Reshaping a nanobody against a fungal Arf-GAP domain

The surface this nanobody covers on its target, a fungal Arf-GAP domain-containing protein, is largely helical and is bordered by loops and short strands. It mixes nonpolar and aromatic side chains with polar and charged ones. Every structure and binding outcome here is a computational prediction, and none has been measured.

Target sequence: MSINKIATERNQRTLLELVAQPGNDVCADCKSRNPRWASYSLGIFICMNCASIHRKMGTHISKVKSLTMDTWSKEQVEVMKSTGNVKSNAHFNPDETKHPPPTNMIDQERDSDLEKFIRLAYTPRSQIPV

Starting nanobody: EVQLVESGGGLVRAGGSLRLSCAASLRGLSSSFLSMGWFRQDPGKEREFVAAIILINDLTSYPDSVKGRFTISKDNARNAVYLQMNNLKPEDTAVYYCAVARGLVLEGEDFEYWGQGTQVTVSS

Backbone model:
């Protein structure tokens, strides 16, 4: 087994341990359980549906990878270890009672509302309205 | 809007030390995660990554060429970032630039805003 393959497997194991921790074990955006994607530029673990929305926003806002299907560098793993959903959520949406994520399970309107919610949270001009 | 002003450059003998400062006005970026960094450039060459710090968690990164000699740090009260450069070598001679990126960035391709630079010259 090559040194690069050993490092890749260790990085993946670390990410899977991190995502299992309280706060990281639900999608940072929609709160669905057991996220398997992440934005390493925002330091969050997210589900596949929210990851697709993040990709639509562009890499200048969010850079996403699969925890298991993509290769992670040591630096990217350190970013996830040092940040996580709780810290990132506190920064981008500090009062979720004023700006709750949409939680409707199956609805075309929910996907549009979820996209609006995500864009509001992470777009540079998006601040929580008073 | 975003303004970055470097200072602290100058002439120093090999083996010496300098501390660079970057005063930052980051208006318009307050709702983003931010990373700050230092880069250097010789005339006619590509800009080289020197150091980065993620402001929310103080995570830092350095290339091997400066690791152990250079330290990036921040001062939240002054919106300032510093580069302590120890054991300077003639090959460290360059114009040093402060830069800002949106997001949790530890390497140079995503830095968006740049200062004017400060000259560092290391004589043997």
């Amino acid at each position: 087994m090559s040194i690069n393959k050993i490092a890749t497997e260790r990085n993946q194991r670390t990410l899977l341990e991190l995502v299992a921790q309280p706060g990281n074990d639900v999608c940072a955006d929609c709160k669905s359980r057991n996220p398997r994607w992440a934005s390493y530029s925002l330091g969050i673990f997210i589900c596949m549906n929210c990851a697709s929305i993040h990709r639509k926003m562009g890499t200048h806002i969010s850079k996403v990878k699969s925890l298991t299907m993509d290769t992670w560098s040591k630096e990217q793993v350190e970013v996830m270890k040092s940040t996580g959903n709780v810290k990132s959520n506190a920064h981008f949406n500090p009062d979720e009672t004023k700006h709750p994520p949409p939680t409707n399970m199956i609805d075309q309107e929910r996907d549009s509302d979820l996209e609006k919610f995500i864009r509001l949270a992470y777009t540079p001009r998006s601040q929580i309205p008073v | 809007e975003v303004q970055l002003v470097e200072s602290g450059g100058g002439l120093v003998r090999a083996g010496g030390s300098l501390r660079l400062s970057c005063a930052a006005s980051l208006r318009g970026l307050s709702s983003s995660f931010l990373s700050m960094g230092w880069f250097r450039q010789d005339p006619g060459k590509e800009r080289e990554f020197v150091a980065a710090i993620i402001l929310i968690n103080d995570l830092t990164s350095y290339p091997d060429s400066v690791k152990g000699r250079f330290t990036i740090s921040k001062d939240n009260a002054r919106n300032a970032v510093y580069l302590q450069m120890n054991n300077l070598k003639p090959e460290d001679t360059a114009v040093y630039y402060c830069a800002v990126a949106r997001g949790l960035v530890l390497e140079g391709e995503d830095f968006e805003y740049w200062g004017q630079g400060t000259q560092v010259t290391v004589s043997s």

Residues are numbered sequentially along each chain, not by an antibody scheme. Each mutant is built on and compared with the template, the best design so far, which at first is the starting nanobody.

1. Binder Leu104, in CDR3, forms a backbone-to-backbone hydrogen bond with target Ser41 and nestles against Ser41, Leu42, Val79 and Thr83. How does predicted affinity respond to Leu104 to Phe? Result: It falls sharply, and no reliable binding arrangement emerges. The aromatic ring is probably too large or too rigid for the space leucine occupies.

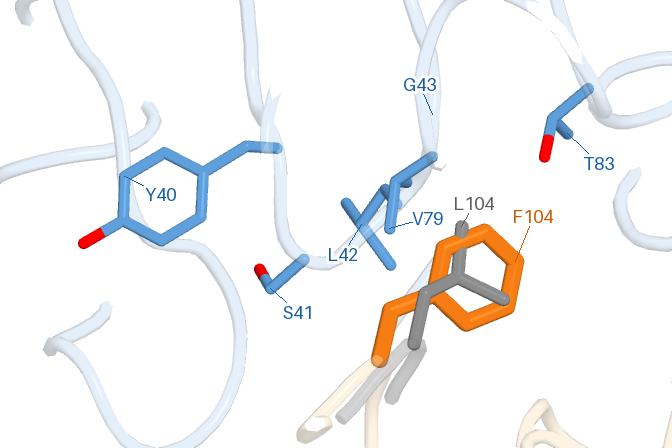
Leu104 to Phe near target Ser41, Leu42, Val79 and Thr83, with the old side chain gray, the new one orange and target residues blue. These views use one predicted model apiece and draw its polar contacts as dashes; the description keeps to bonds found in a majority of the models.

2. In CDR1, binder Ser31 grazes the target around His91 and Pro124, while Phe33 rests on target Leu42, Ser88, His91 and Phe92. What is the expected affinity change for Ser31 to Leu and Phe33 to Trp, together with Leu104 to Ser at the site just described? Result: A large decrease. The binder cannot be placed with confidence. Serine may leave a cavity and tryptophan may crowd its neighbours, but the effects cannot be separated.

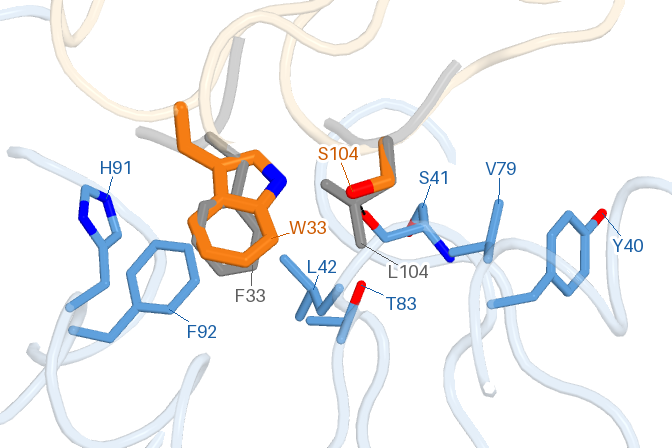
Phe33 to Trp and Leu104 to Ser, with target Leu42, Val79, His91 and Phe92.

3. Binder Ser32, in CDR1, only brushes target His91 and Pro124. Does Ser32 to Leu do anything to predicted binding? Result: Yes, it strengthens it, and this mutant becomes the template. Leu32 lies against target Thr123 and Pro124. The longer, nonpolar side chain probably buries surface that serine could hardly reach.

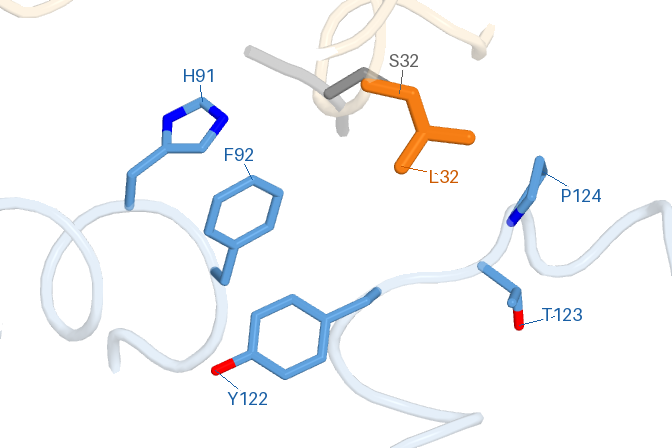
Ser32 to Leu, with target His91, Thr123 and Pro124.

4. Binder Ser30, in CDR1, has no lasting contact with the target. What happens to predicted affinity with Ser30 to Asp? Result: It falls. Asp30 meets target His91 and hydrogen-bonds to it, but the binder shifts. Despite some new packing nearby, binder Ser31 loses its backbone hydrogen bond to His91, Leu34 leaves that same residue, and Leu32 leaves target Pro124. The new bond seems to cost more than it returns.

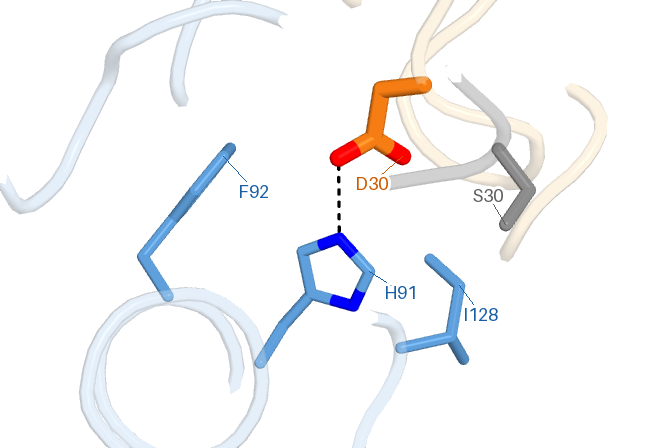
Ser30 to Asp, with target His91, Phe92 and Ile128.

5. Binder Leu34, also in CDR1, leans on target His91 and Phe92. What affinity change should we expect from Leu34 to Arg? Result: A large decrease, with no dependable model of the complex. A long, charged side chain is probably hard to accommodate where leucine lay against these rings.

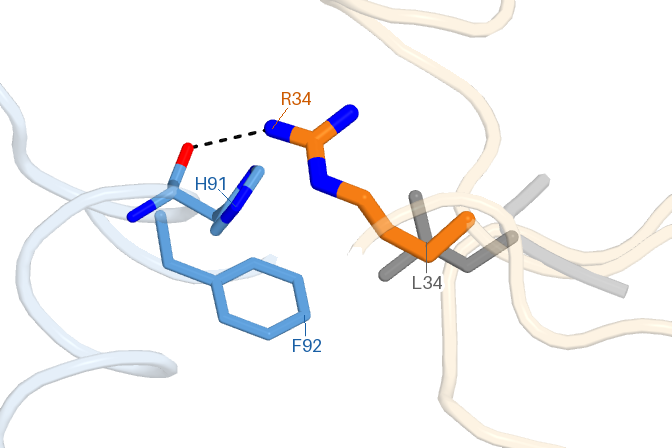
Leu34 to Arg, with target His91 and Phe92.

6. Binder Leu29 in CDR1 lightly touches target Pro124. In CDR3, Leu106 skims target Val79 and Asp110 forms a salt bridge with target Lys63. Do Leu29 to Asp, Leu106 to Ser and Asp110 to Thr together alter predicted binding? Result: Yes, they weaken it greatly, and the binder's placement becomes uncertain. Losing nonpolar bulk or the charge that pairs with Lys63 could each contribute.

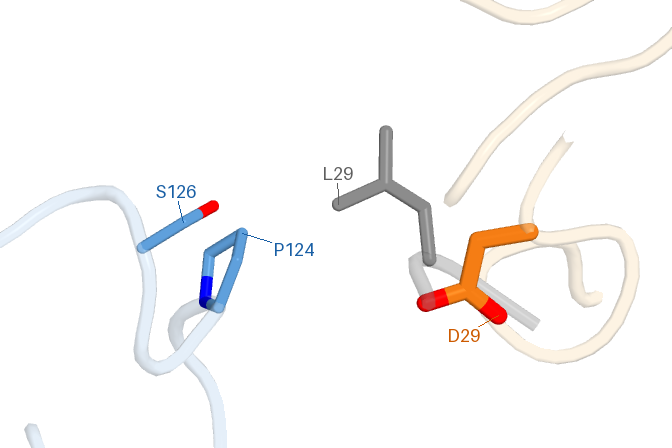
Leu29 to Asp, with the mutant laid onto the template's pose near target Pro124 and Ser126.

7. Binder Leu59, in CDR2, sits against target Glu78 and Val79. How does predicted affinity change with Leu59 to Ile? Result: It falls. Ile59 touches target Ser82 instead, and binder Asn57 gains a hydrogen bond to that serine. Isoleucine branches closer to the backbone, and the contacts it brings apparently do not repay those it gives up.

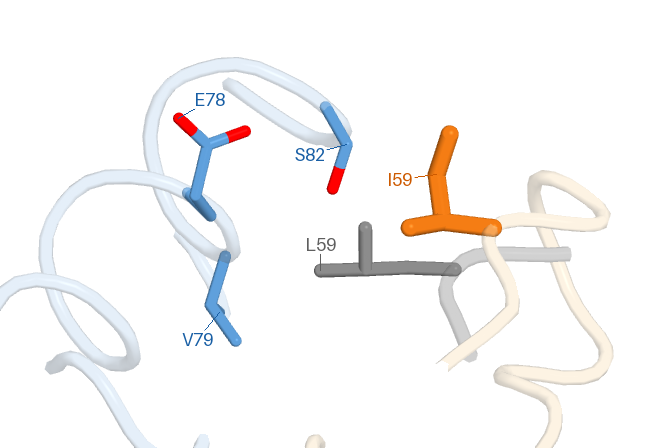
Leu59 to Ile, with target Glu78, Val79 and Ser82.

8. Binder Leu29 grazes target Pro124, Ser31 has a backbone hydrogen bond to target His91, and Arg102 in CDR3 lies against target His60. What is the expected affinity change for Leu29 to Phe, Ser31 to Thr and Arg102 to Leu combined? Result: A decrease. Phe29 and Thr31 find no stable partner, and Leu102 only brushes target Pro124. The binder shifts, so that its Phe33 gains packing while Leu32 and Leu34 lose it. The losses probably dominate, though no single edit can be blamed.

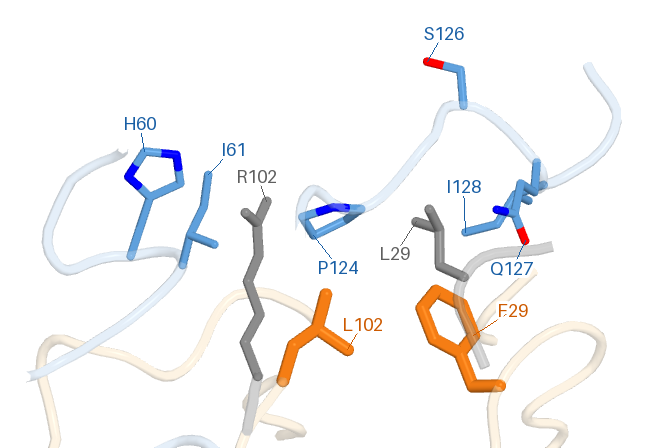
Arg102 to Leu and Leu29 to Phe, with target His60, Ile61, Pro124 and Gln127.

9. Binder Asp110 still pairs with target Lys63 in the template. Does Asp110 to Trp make any difference to predicted binding? Result: Yes, it weakens it. Trp110 rests on target Thr59 and Lys63, but the salt bridge is gone. Beside this lysine, an opposite charge appears to be worth more than a broad ring.

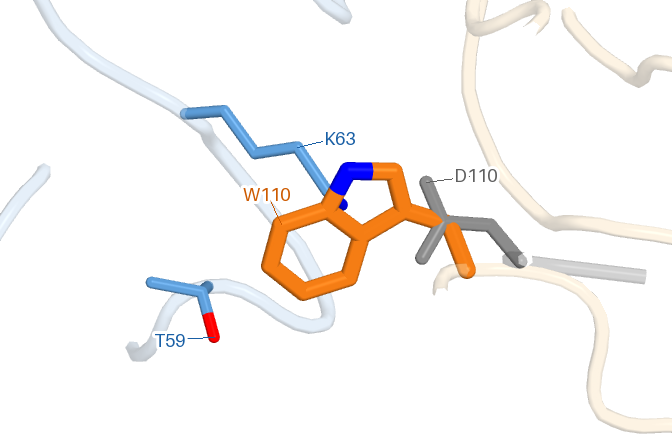
Asp110 to Trp, with target Thr59 and Lys63.

10. Binder Ser30 and, in CDR3, Val105 make no persistent target contact, while Leu59 lies on target Glu78 and Val79. Where does predicted affinity go with Ser30 to Asp, Leu59 to Asp and Val105 to Ile? Result: It rises, and all three edits enter the template. Asp59 hydrogen-bonds to target Ser82, Ile105 reaches target Lys63, and Asp30 has no steady partner. The binder shifts: its Phe33 gains packing on target Leu42, Ser88 and His91, Leu34 leaves target His91 and Phe92, and Asn57 loses its hydrogen bond to target Thr83. The new contacts plausibly help, but the credit belongs to the combination.

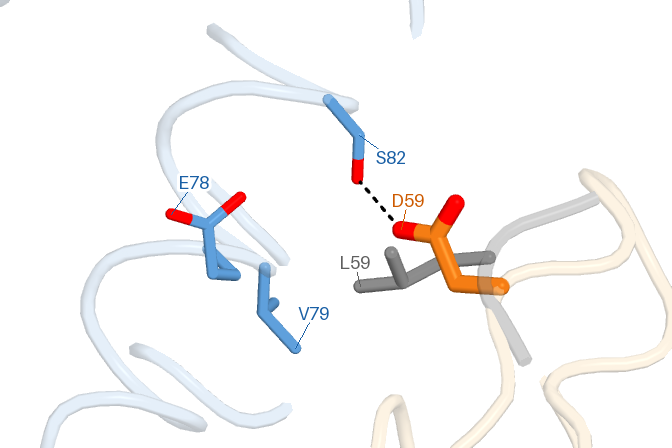
Leu59 to Asp, with target Glu78, Val79 and Ser82.

11. Binder Ile54, in CDR2, makes only glancing contact with target Val79. What affinity change is expected from Ile54 to Val? Result: An increase, making this the template. Val54 still just grazes Val79, and the differences lie elsewhere. Binder Phe33 now reaches target Thr83, and Asn57 touches target Ser82 and regains its bond to Thr83, although binder Ile56 leaves target His91. The smaller side chain may let its neighbours settle against the helix.

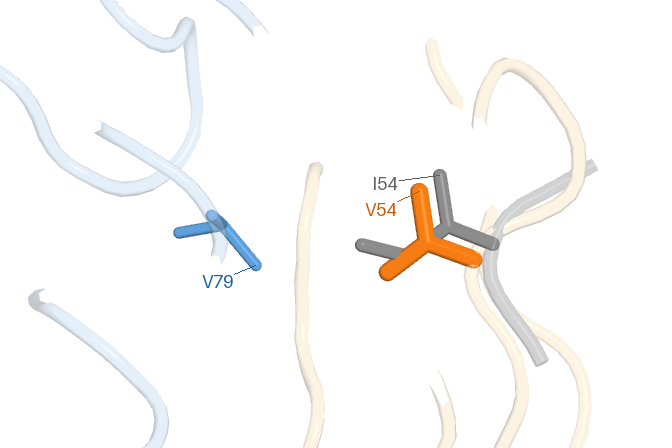
Ile54 to Val, with target Val79.

12. Binder Ser35, in CDR1, has no regular partner on the target. Does Ser35 to Thr affect predicted binding at all? Result: Yes, it weakens it greatly. Thr35 has no partner either. Binder Asn57 loses its hydrogen bond to target Thr83, and framework Lys67 moves away from the like charge of target Lys74. These contacts do not explain so large a loss, though the extra methyl group might disturb the nanobody's own loops.

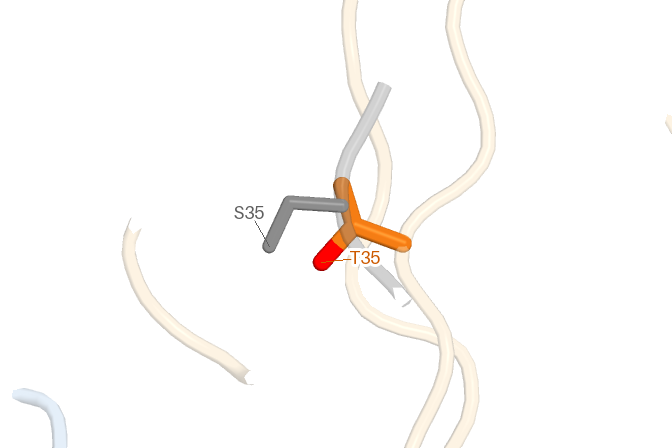
Ser35 to Thr, with no target residue close enough to be drawn.

13. Binder Ser61, in CDR2, skims target Glu75, while Arg102 rests on target His60 and Ile105 on target Lys63. How does predicted affinity respond to Ser61 to His, Arg102 to Ser and Ile105 to His? Result: It falls steeply, and no trustworthy complex is predicted. Disrupted CDR3 packing is a plausible cause, but the added bulk at position 61 could matter too.

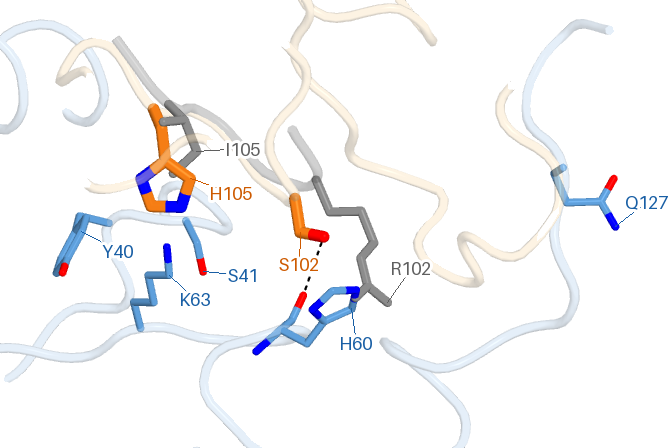
Ile105 to His and Arg102 to Ser, with target Tyr40, Ser41, His60 and Lys63.

14. Binder Arg102 lies against target His60. What is the expected affinity change for Arg102 to Leu alone? Result: A large decrease. The nanobody binds in a different arrangement, with Leu102 against target Glu75 and Glu78 and making a backbone hydrogen bond to Ser82. This suggests that arginine's long reach toward His60 helps orient the binder, consistent with the other mutants that replace it.

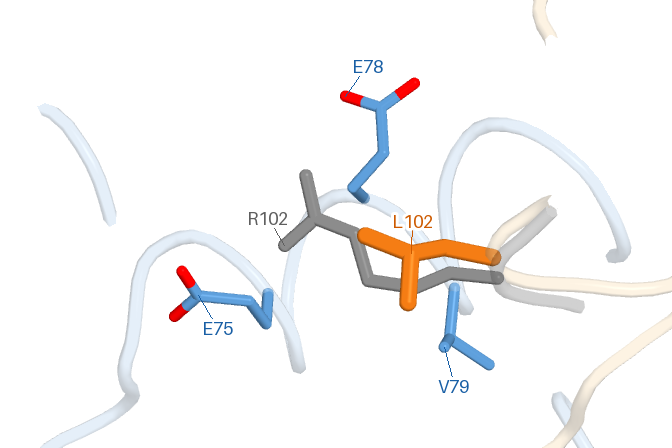
Arg102 to Leu, with the old binder laid onto the new pose near target Glu75, Glu78 and Val79.

15. Binder Leu104 retains its backbone bond to target Ser41 and its seat among Leu42, Val79 and Thr83. Does Leu104 to Ile do anything to predicted binding? Result: Yes, it weakens it severely, leaving the binder's position unresolved. Isoleucine matches leucine in size and is similarly nonpolar, so, with the phenylalanine and serine mutants in mind, the site seems to select for shape.

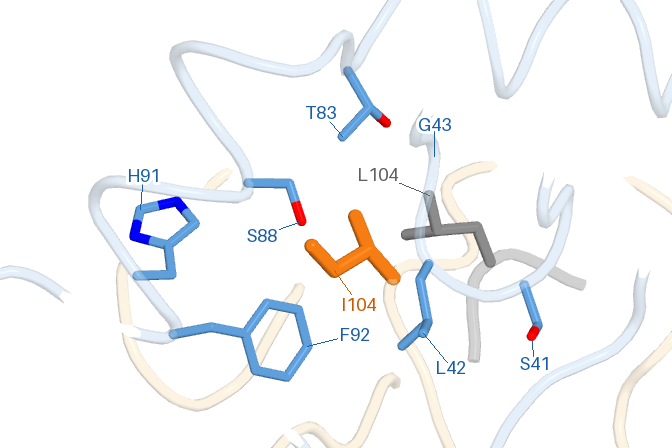
Leu104 to Ile, with target Ser41, Leu42, Gly43 and Thr83.

16. Binder Phe33 now contacts target Leu42, Thr83, Ser88, His91 and Phe92. What becomes of predicted affinity with Phe33 to Ile? Result: It falls sharply, and no convincing bound arrangement is found. A shorter, branched side chain probably cannot span this patch as the flat ring does.

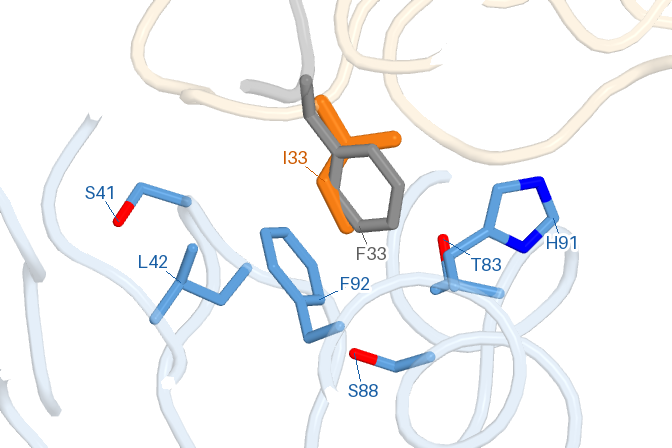
Phe33 to Ile, with target Leu42, Thr83, Ser88, His91 and Phe92.

The best design overall is mutant 11, which carries Ser30 to Asp, Ser32 to Leu, Ile54 to Val, Leu59 to Asp and Val105 to Ile. It is predicted to bind far better than the starting nanobody, and its interface is modelled with confidence.

Final nanobody: EVQLVESGGGLVRAGGSLRLSCAASLRGLDSLFLSMGWFRQDPGKEREFVAAIVLINDDTSYPDSVKGRFTISKDNARNAVYLQMNNLKPEDTAVYYCAVARGLILEGEDFEYWGQGTQVTVSS

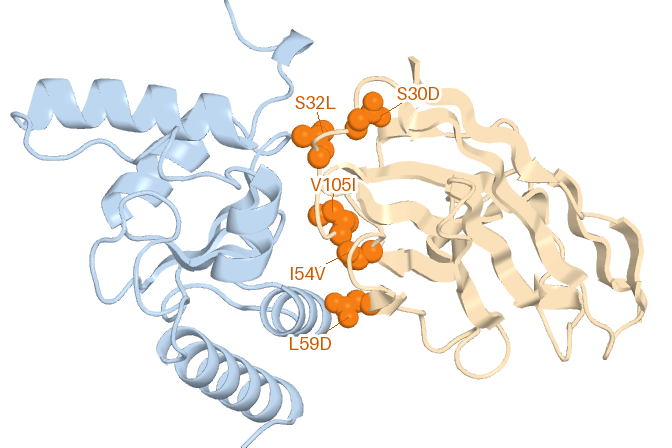
The whole final complex, with the target pale blue, the binder pale orange and the side chains that differ from the start as orange spheres.

What, then, does this target want from a binder? The predictions favor a closely fitted nonpolar core: binder Phe33 across target Leu42, His91 and Phe92, and binder Leu104 among target Leu42, Val79 and Thr83, with its backbone bonded to Ser41. Around that core they favor arginine at 102 beside target His60, a negative charge at 110 for target Lys63, a nonpolar side chain at 32 against target Pro124, and the smaller valine at 54. Binder Asn57 and Asp59 supply hydrogen bonds to target Thr83 and Ser82, and binder Ile105 adds packing on Lys63, though Asp59 and Ile105 are supported only as a group with Asp30.

The predictions disfavor reshaping Phe33 or Leu104, replacing Arg102, trading the salt bridge for bulk, and putting arginine at 34. They also caution against edits that merely look conservative, such as threonine at 35 or isoleucine at 59 or 104, and against a new contact gained at the expense of its neighbours.